Client: The target is translation initiation factor 2 subunit beta from the Asgard group, possibly a single domain of it.

Target sequence: MDDYDKLLDRARSQVPEDAFKKSGERFQVPDVQLIVQGNRSIWQNFQEIINIVNRPGKEVLKFVSGQLGTAGNIEGSNALFNGKFTTEQVEEVLNRYIESYVICPVCTRPDTDIAKDGAAYYLTCSACGARTSIRPV

Starting minibinder: SRNRRIMKTLLEIAEEILRKYGKEAKKSKKPLRRLKRLVRYFRRVLRKGKKVTEYMVLQFYYAMEDHRKAL

Computed backbone of the complex, before any changes:
Amino acid sequence: MDDYDKLLDRARSQVPEDAFKKSGERFQVPDVQLIVQGNRSIWQNFQEIINIVNRPGKEVLKFVSGQLGTAGNIEGSNALFNGKFTTEQVEEVLNRYIESYVICPVCTRPDTDIAKDGAAYYLTCSACGARTSIRPV
Amino acid sequence: SRNRRIMKTLLEIAEEILRKYGKEAKKSKKPLRRLKRLVRYFRRVLRKGKKVTEYMVLQFYYAMEDHRKAL
Repeated sequence: MDDYDKLLDRARSQVPEDAFKKSGERFQVPDVQLIVQGNRSIWQNFQEIINIVNRPGKEVLKFVSGQLGTAGNIEGSNALFNGKFTTEQVEEVLNRYIESYVICPVCTRPDTDIAKDGAAYYLTCSACGARTSIRPV
Repeated sequence: SRNRRIMKTLLEIAEEILRKYGKEAKKSKKPLRRLKRLVRYFRRVLRKGKKVTEYMVLQFYYAMEDHRKAL
């Protein structure tokens, strides 16, 4: 790990110090908190995560349950899925959603929204103004 | 430009990190996957002559930091 830390120090030295003040905060999504009860998986911090990614819970649920190959529903602050899944499985699917539908491919900021124009879907970024063609969720 | 030069250096560093640590993730694969995507994306930004912003530079650094924390 000493080699990583040396490489990271080199990277840190390249970043202008005022960038940390000017360009804003780190975008960080918490780890998925998942428990298995019987033949169901319960995503306990679902609401917290959808608030951070700023997306409708139903949209995120639809994507995640589809990728897991199961049915799911929202119950209070939780998302519930039929079947036994690991935290890692749910996190992998969540990361695919974030990278495909939340992160701007032009400027990498998460200040985005999905817009429909006819049959076409776009990721619109309020930080850099980009519109990027995306697949329907 | 200054940001473009910084990005080239960060890409070299991130590529070395991925060569040495690109299969190591004991806690979560999420930071590793993000780092790999950003490497691919920022290569494309440089190749196509697109503007490099301070935000891009900062997020690239954070992606490396987050991957380090996941090891």

Consultant: All the structures and binding effects here are computed, and none is measured.

Client: How would you describe the impact of T9I+Y55F+M56D on binding?

Consultant: Negligible, most likely. I9 rests against target Q14 as threonine does. On the binder's third helix, F55 leaves target S23, T108 and R109 for the hydrophobic F27, I98 and I103, while D56 gives up methionine's contact with target C107. The pose shifts too, so gains and losses may cancel. The starting sequence remains the working design.

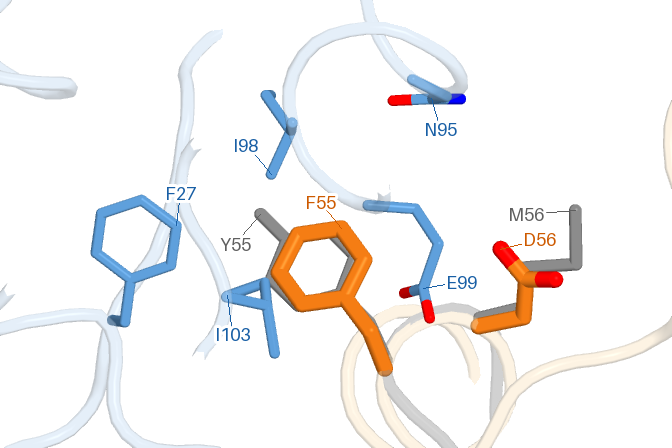
Y55F+M56D near target F27, I98 and I103, with the old binder overlaid on the new pose, old side chains gray, new ones orange and target residues blue. Here and below, any dashes link polar atoms that lie close in one sampled model; the text goes by what most predictions agree on, which may be fewer bonds.

Client: How does I6K+M56D look for binding?

Consultant: Unremarkable, with predicted binding unchanged. In the first helix, K6 keeps isoleucine's contact with target Q14 but loses P16. D56 only grazes target C107 and T108. Both designs with D56 hold level, suggesting that the methionine contributes little.

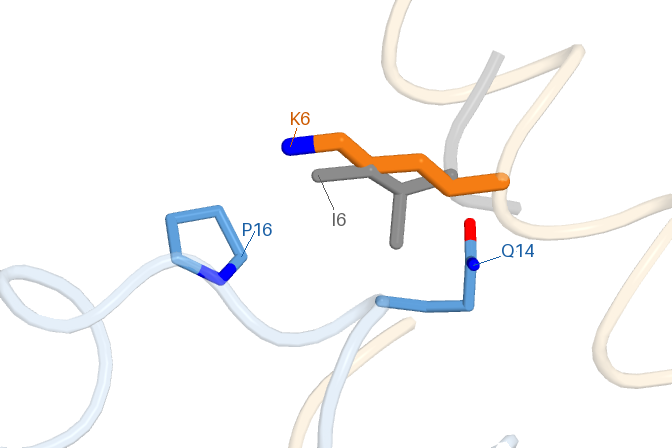
I6K beside target Q14 and P16.

Client: Is the R33N+Y41F+H67W variant worth pursuing for binding?

Consultant: Not for binding; the prediction is unchanged. Binder position 33 is hardly in contact either way. F41 still lies against target P105 and T108, but without a hydroxyl it loses the hydrogen bond to P105's backbone. W67 stays against target Y4, minus histidine's hydrogen bond. Neither bond appears essential here.

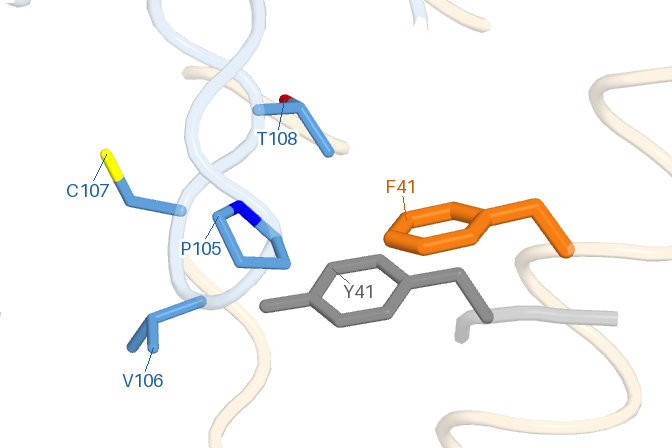
Y41F near target P105, V106 and T108.

Client: What impact does R5G+Q59F+Y62F have?

Consultant: Probably a negligible one. Binder position 5 has no lasting target contact before or after, and F59 loses glutamine's faint touch on target F27 and T108. F62 meets target F20 and R26 just as tyrosine does, so the ring seems to matter more than its hydroxyl.

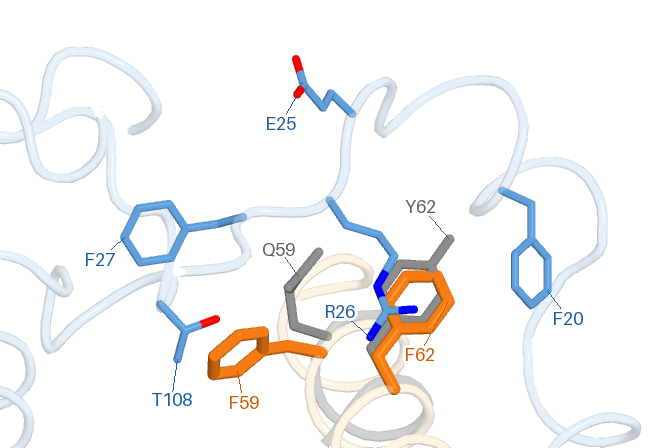
Y62F+Q59F near target F20, R26 and F27.

Client: How does L38Q+Y62W+D66Y look?

Consultant: Unremarkable; modelled binding stays about level. Binder position 38 remains off the interface, and the larger ring of W62 still fits against target F20 and R26. Y66 trades aspartate's salt bridge with target R26 for a glancing contact. This combination tolerates the loss, though the other substitutions could mask a cost.

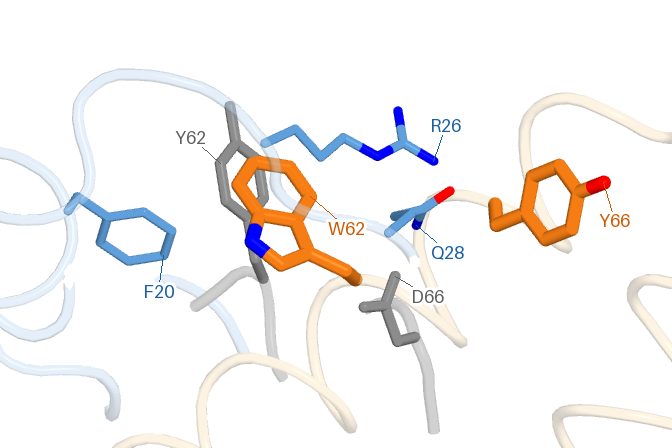
Y62W+D66Y beside target F20, R26 and Q28.

Client: Is E65Q worth pursuing?

Consultant: Not for binding, which is expected to stay the same. Binder E65 lies against target L8 and forms a salt bridge with R26, whereas neutral glutamine only brushes both. Binder D66 also pairs with that arginine, which may make E65's charge dispensable.

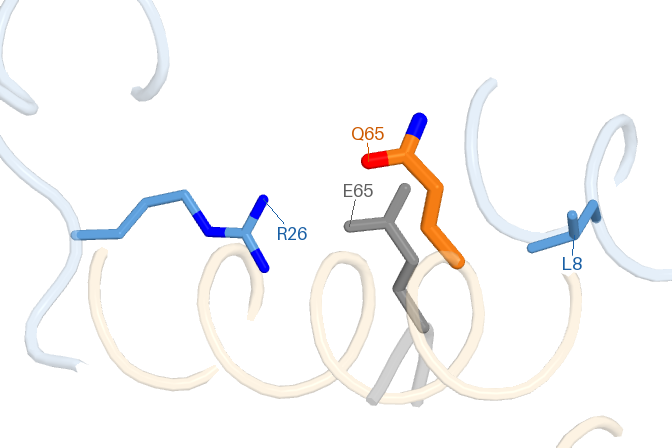
E65Q near target L8 and R26.

Client: How would you describe the impact of Y21F+L35K+R37E?

Consultant: Negligible, most likely. F21 stays against target Y4 but loses tyrosine's hydrogen bond to its backbone, while K35 gains a hydrogen bond to the same residue. Reversing the charge at binder position 37 breaks a salt bridge with target E99, but binder R34 takes over, perhaps compensating.

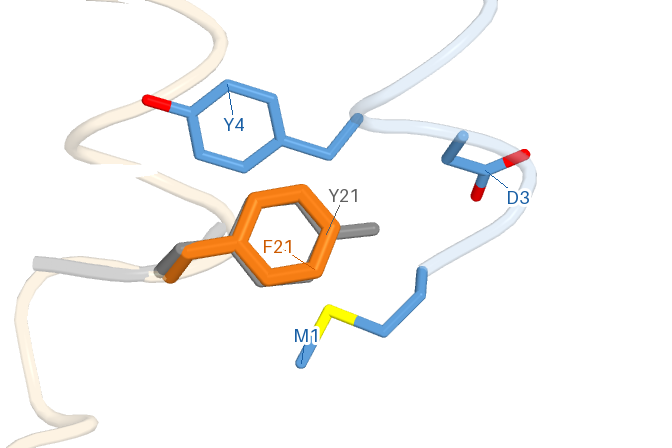
Y21F near target M1, D3 and Y4, with the old binder overlaid on the new pose.

Client: How does Y55F look alone?

Consultant: Unremarkable, with no real change predicted. The ring stays by target T108 and R109, exchanging S23 for P110. It doesn't reach the hydrophobic patch it occupies in the first design, so removing the hydroxyl seems insufficient to move it there.

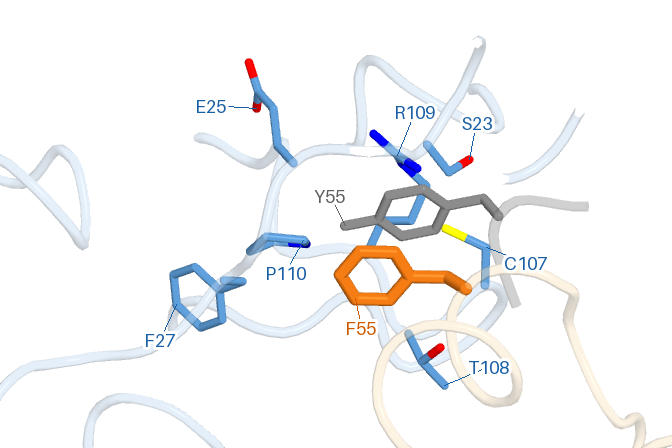
Y55F near target S23, T108, R109 and P110.

Client: Is the E54K variant worth pursuing?

Consultant: Not by itself; computed binding is unchanged. Binder E54 sits near the like-charged target D18 and forms a salt bridge with K22. Lysine reverses this, pairing with D18 but approaching K22. One attraction and one repulsion remain, which plausibly explains the tie.

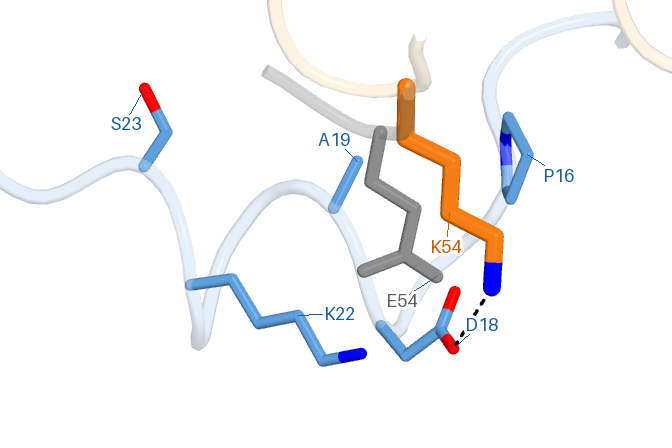
E54K near target P16, D18 and K22.

Client: What is the impact of I6K+Y41K+Q59N?

Consultant: Positive, most likely, and this becomes the working design. K6 retains target Q14 and loses P16. K41, in the second helix, gives up tyrosine's packing and hydrogen bond around target P105 and only skims E99, I103 and T108. N59 just reaches target T108. Lysine may suit this acidic target, but the contacts don't explain the gain, and no single substitution can be credited.

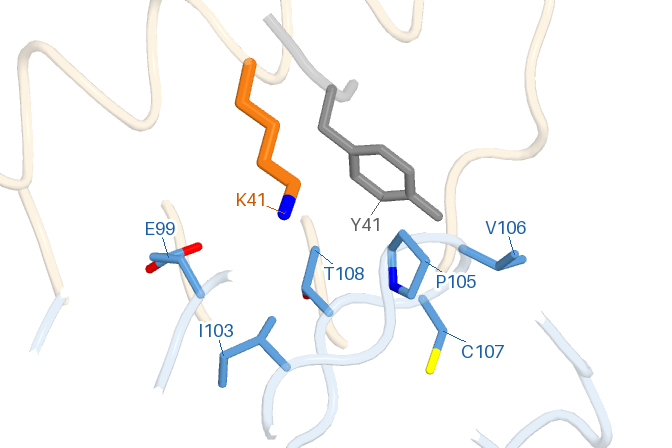
Y41K near target E99, I103, P105 and T108.

Client: How does T9I+R47K+Y55F look on that background?

Consultant: Poor; predicted binding deteriorates, so the working design stays. I9 keeps the contact with target Q14, and binder position 47 has no stable contact with either side chain. F55 moves from target S23, T108, R109 and P110 to F27, I98 and I103. That looks chemically reasonable, so the contacts leave the decline unexplained.

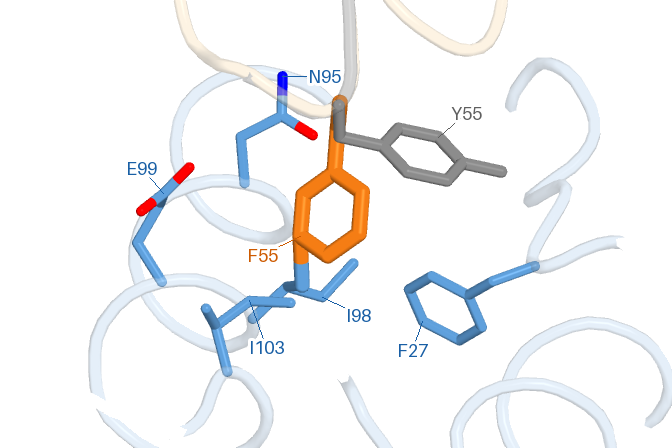
Y55F near target F27, I98 and I103, with the old binder overlaid on the new pose.

Client: Is L58H worth pursuing?

Consultant: Not for binding; it's predicted to be about the same. Histidine keeps leucine's contacts with target V15, A19 and F20 and adds P16. The pose shifts, and binder V57 loses target V15. This largely nonpolar site seems to accommodate a small polar ring without rewarding it.

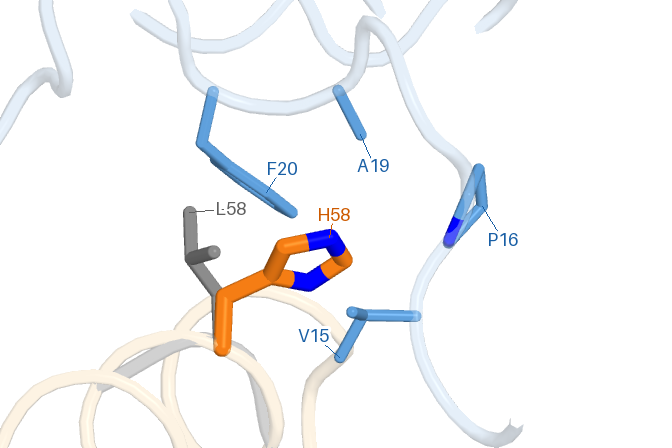
L58H near target V15, P16, A19 and F20, with the old binder overlaid on the new pose.

Client: How would you describe the impact of I13Q?

Consultant: Negligible, most likely. Glutamine keeps isoleucine's contacts with target R10 and A11 but loses the hydrophobic L7. In the shifted pose, binder K41, R44 and K50 form salt bridges with target E91, E88 and E92, respectively, which may offset the lost packing.

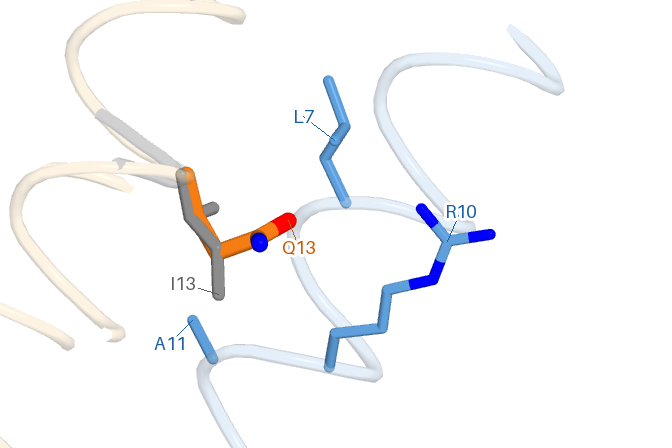
I13Q near target L7, R10 and A11, with the old binder overlaid on the new pose.

Client: How does Y21L look?

Consultant: Unremarkable, with modelled binding unchanged. Tyrosine lies against target M1 and Y4 and hydrogen bonds to Y4's backbone, while the shorter leucine holds on to neither residue. Together with the earlier F21 design, this suggests the tyrosine is optional.

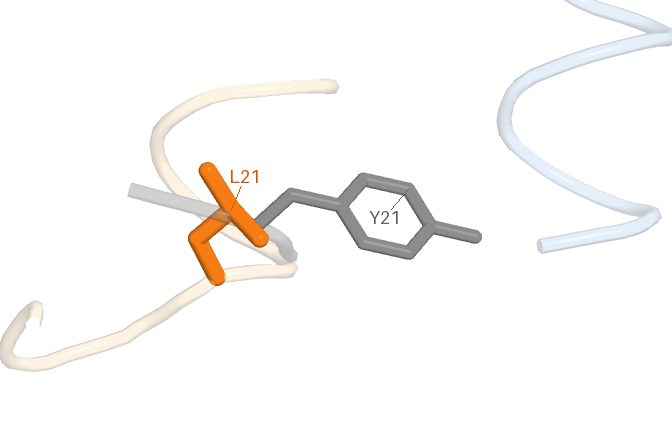
Y21L, with the old binder overlaid on the new pose and no target residue close enough to be drawn.

Client: Is the E54K+Y55F variant worth pursuing?

Consultant: Yes, it's predicted to bind far better, and it becomes the working design. K54 replaces repulsion from target D18 with a salt bridge, and hydrogen bonds to D18's backbone and to T108. It loses glutamate's bridge to target K22, but this time shows no repulsion there. F55 leaves target S23, T108 and R109 to nestle among A19, F27, I98, I103 and P110. Binder K41 also gains salt bridges with target D31 and E91.

Neither substitution alone improves the prediction for the starting design. They may cooperate, with lysine securing the loops while phenylalanine fills the hydrophobic patch, although the changed background could also matter.

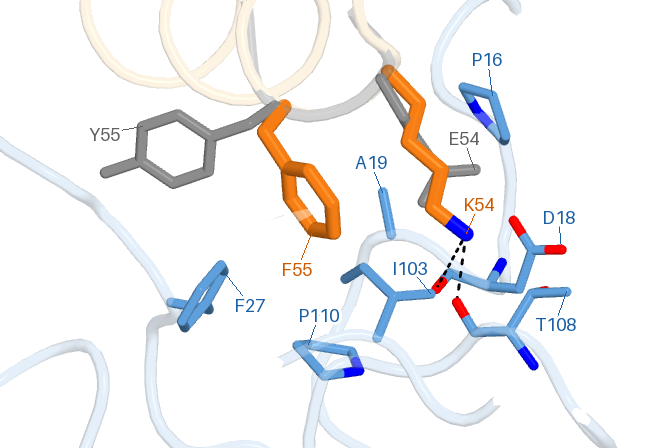
E54K+Y55F near target D18, F27, I103 and T108, with the old binder overlaid on the new pose.

Client: What impact does K50L+V57A+L58Y have?

Consultant: Most likely a strongly negative one, so it isn't carried forward. L50 cannot keep lysine's salt bridges with target E88 and E92, and the smaller A57 scarcely reaches target V15. Y58 loses target F20 and hydrogen bonds to D18, while binder K54 loses its bond to D18's backbone. Lost charge pairing, thinner packing or a bulky ring disturbing the loop could each contribute.

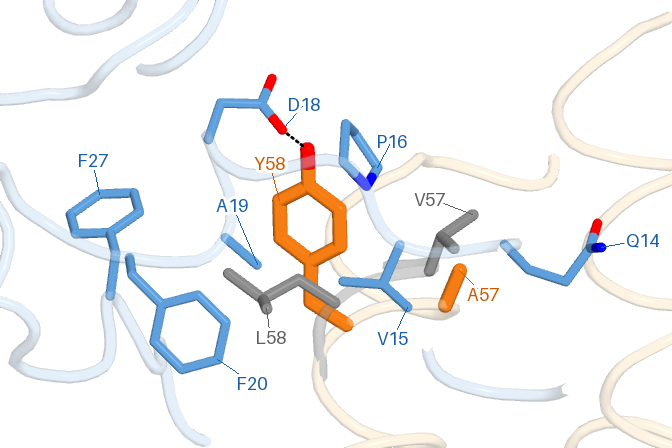
L58Y+V57A near target V15, D18, A19 and F20.

Client: How does D66N look?

Consultant: Very poor; predicted binding deteriorates sharply, and the working design stands. Asparagine is about the size of aspartate but uncharged, so the salt bridge with target R26 becomes a hydrogen bond. Farther away, binder K41 loses its bridge to target D31, and binder K54 its bond to target D18's backbone. Since the earlier design containing D66Y holds level, I infer that the charge matters in this particular arrangement of the interface.

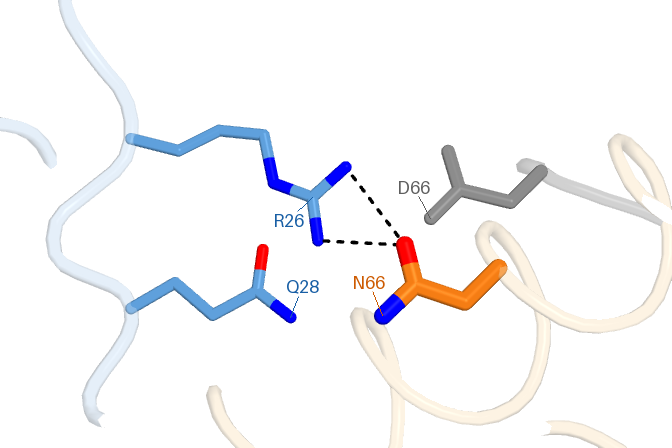
D66N beside target R26 and Q28.

Client: Is R2I worth pursuing?

Consultant: Yes, it's expected to bind better, and it joins the working design. Neither arginine nor isoleucine at this position, near the binder's N terminus, makes a lasting target contact here. The contacts therefore don't explain the improvement.

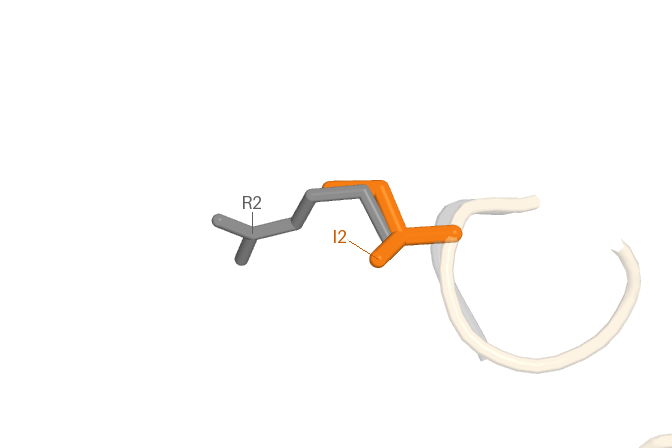
R2I, with no target residue close enough to be drawn.

Client: Which design is best overall?

Consultant: The one carrying R2I+I6K+Y41K+E54K+Y55F+Q59N. Its predicted binding is far better than the starting design's, and its interface is modelled with confidence.

Final sequence: SINRRKMKTLLEIAEEILRKYGKEAKKSKKPLRRLKRLVRKFRRVLRKGKKVTKFMVLNFYYAMEDHRKAL

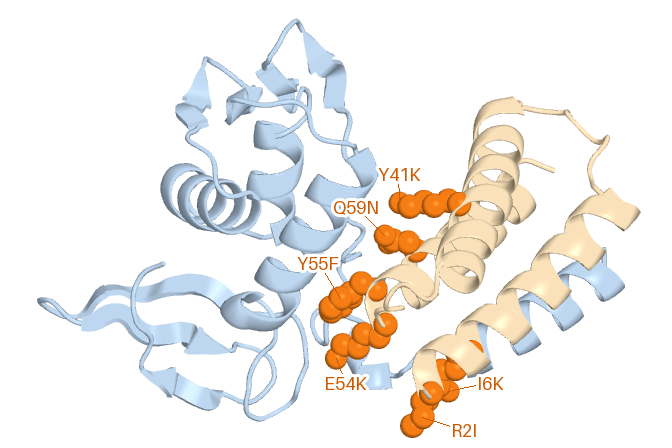
The whole final complex, with the target pale blue, the binder pale orange and the side chains that differ from the start as orange spheres.

Client: What does this target want from a binder?

Consultant: The predictions favor hydrophobic packing bordered by complementary charges. The clearest gain comes from binder K54 and F55 together: a positive side chain at target D18, and a nonpolar ring among target F27, I98 and I103. In that setting, they also favor an acidic side chain at binder position 66, facing target R26. Binder R37, K41, K48, K50 and K51 meet the target's acidic D31, E88, E91, E92 and E99, though their individual worth is unresolved.

Binder L10, I13, I17 and Y61 cover the target's first helix, while V57 and L58 rest against target V15 and the loop that follows. Several of these are never varied, so their importance is inferred from contacts. Binder position 62 appears to accept different aromatic rings, and positions 13, 21 and 65 tolerate the substitutions tried.

The predictions argue against neutralizing D66 once K54 and F55 are present, against K50L+V57A+L58Y, and against T9I+R47K+Y55F with E54 still in place. They favor judging neighboring substitutions together, because one that looks neutral alone can be part of a large gain.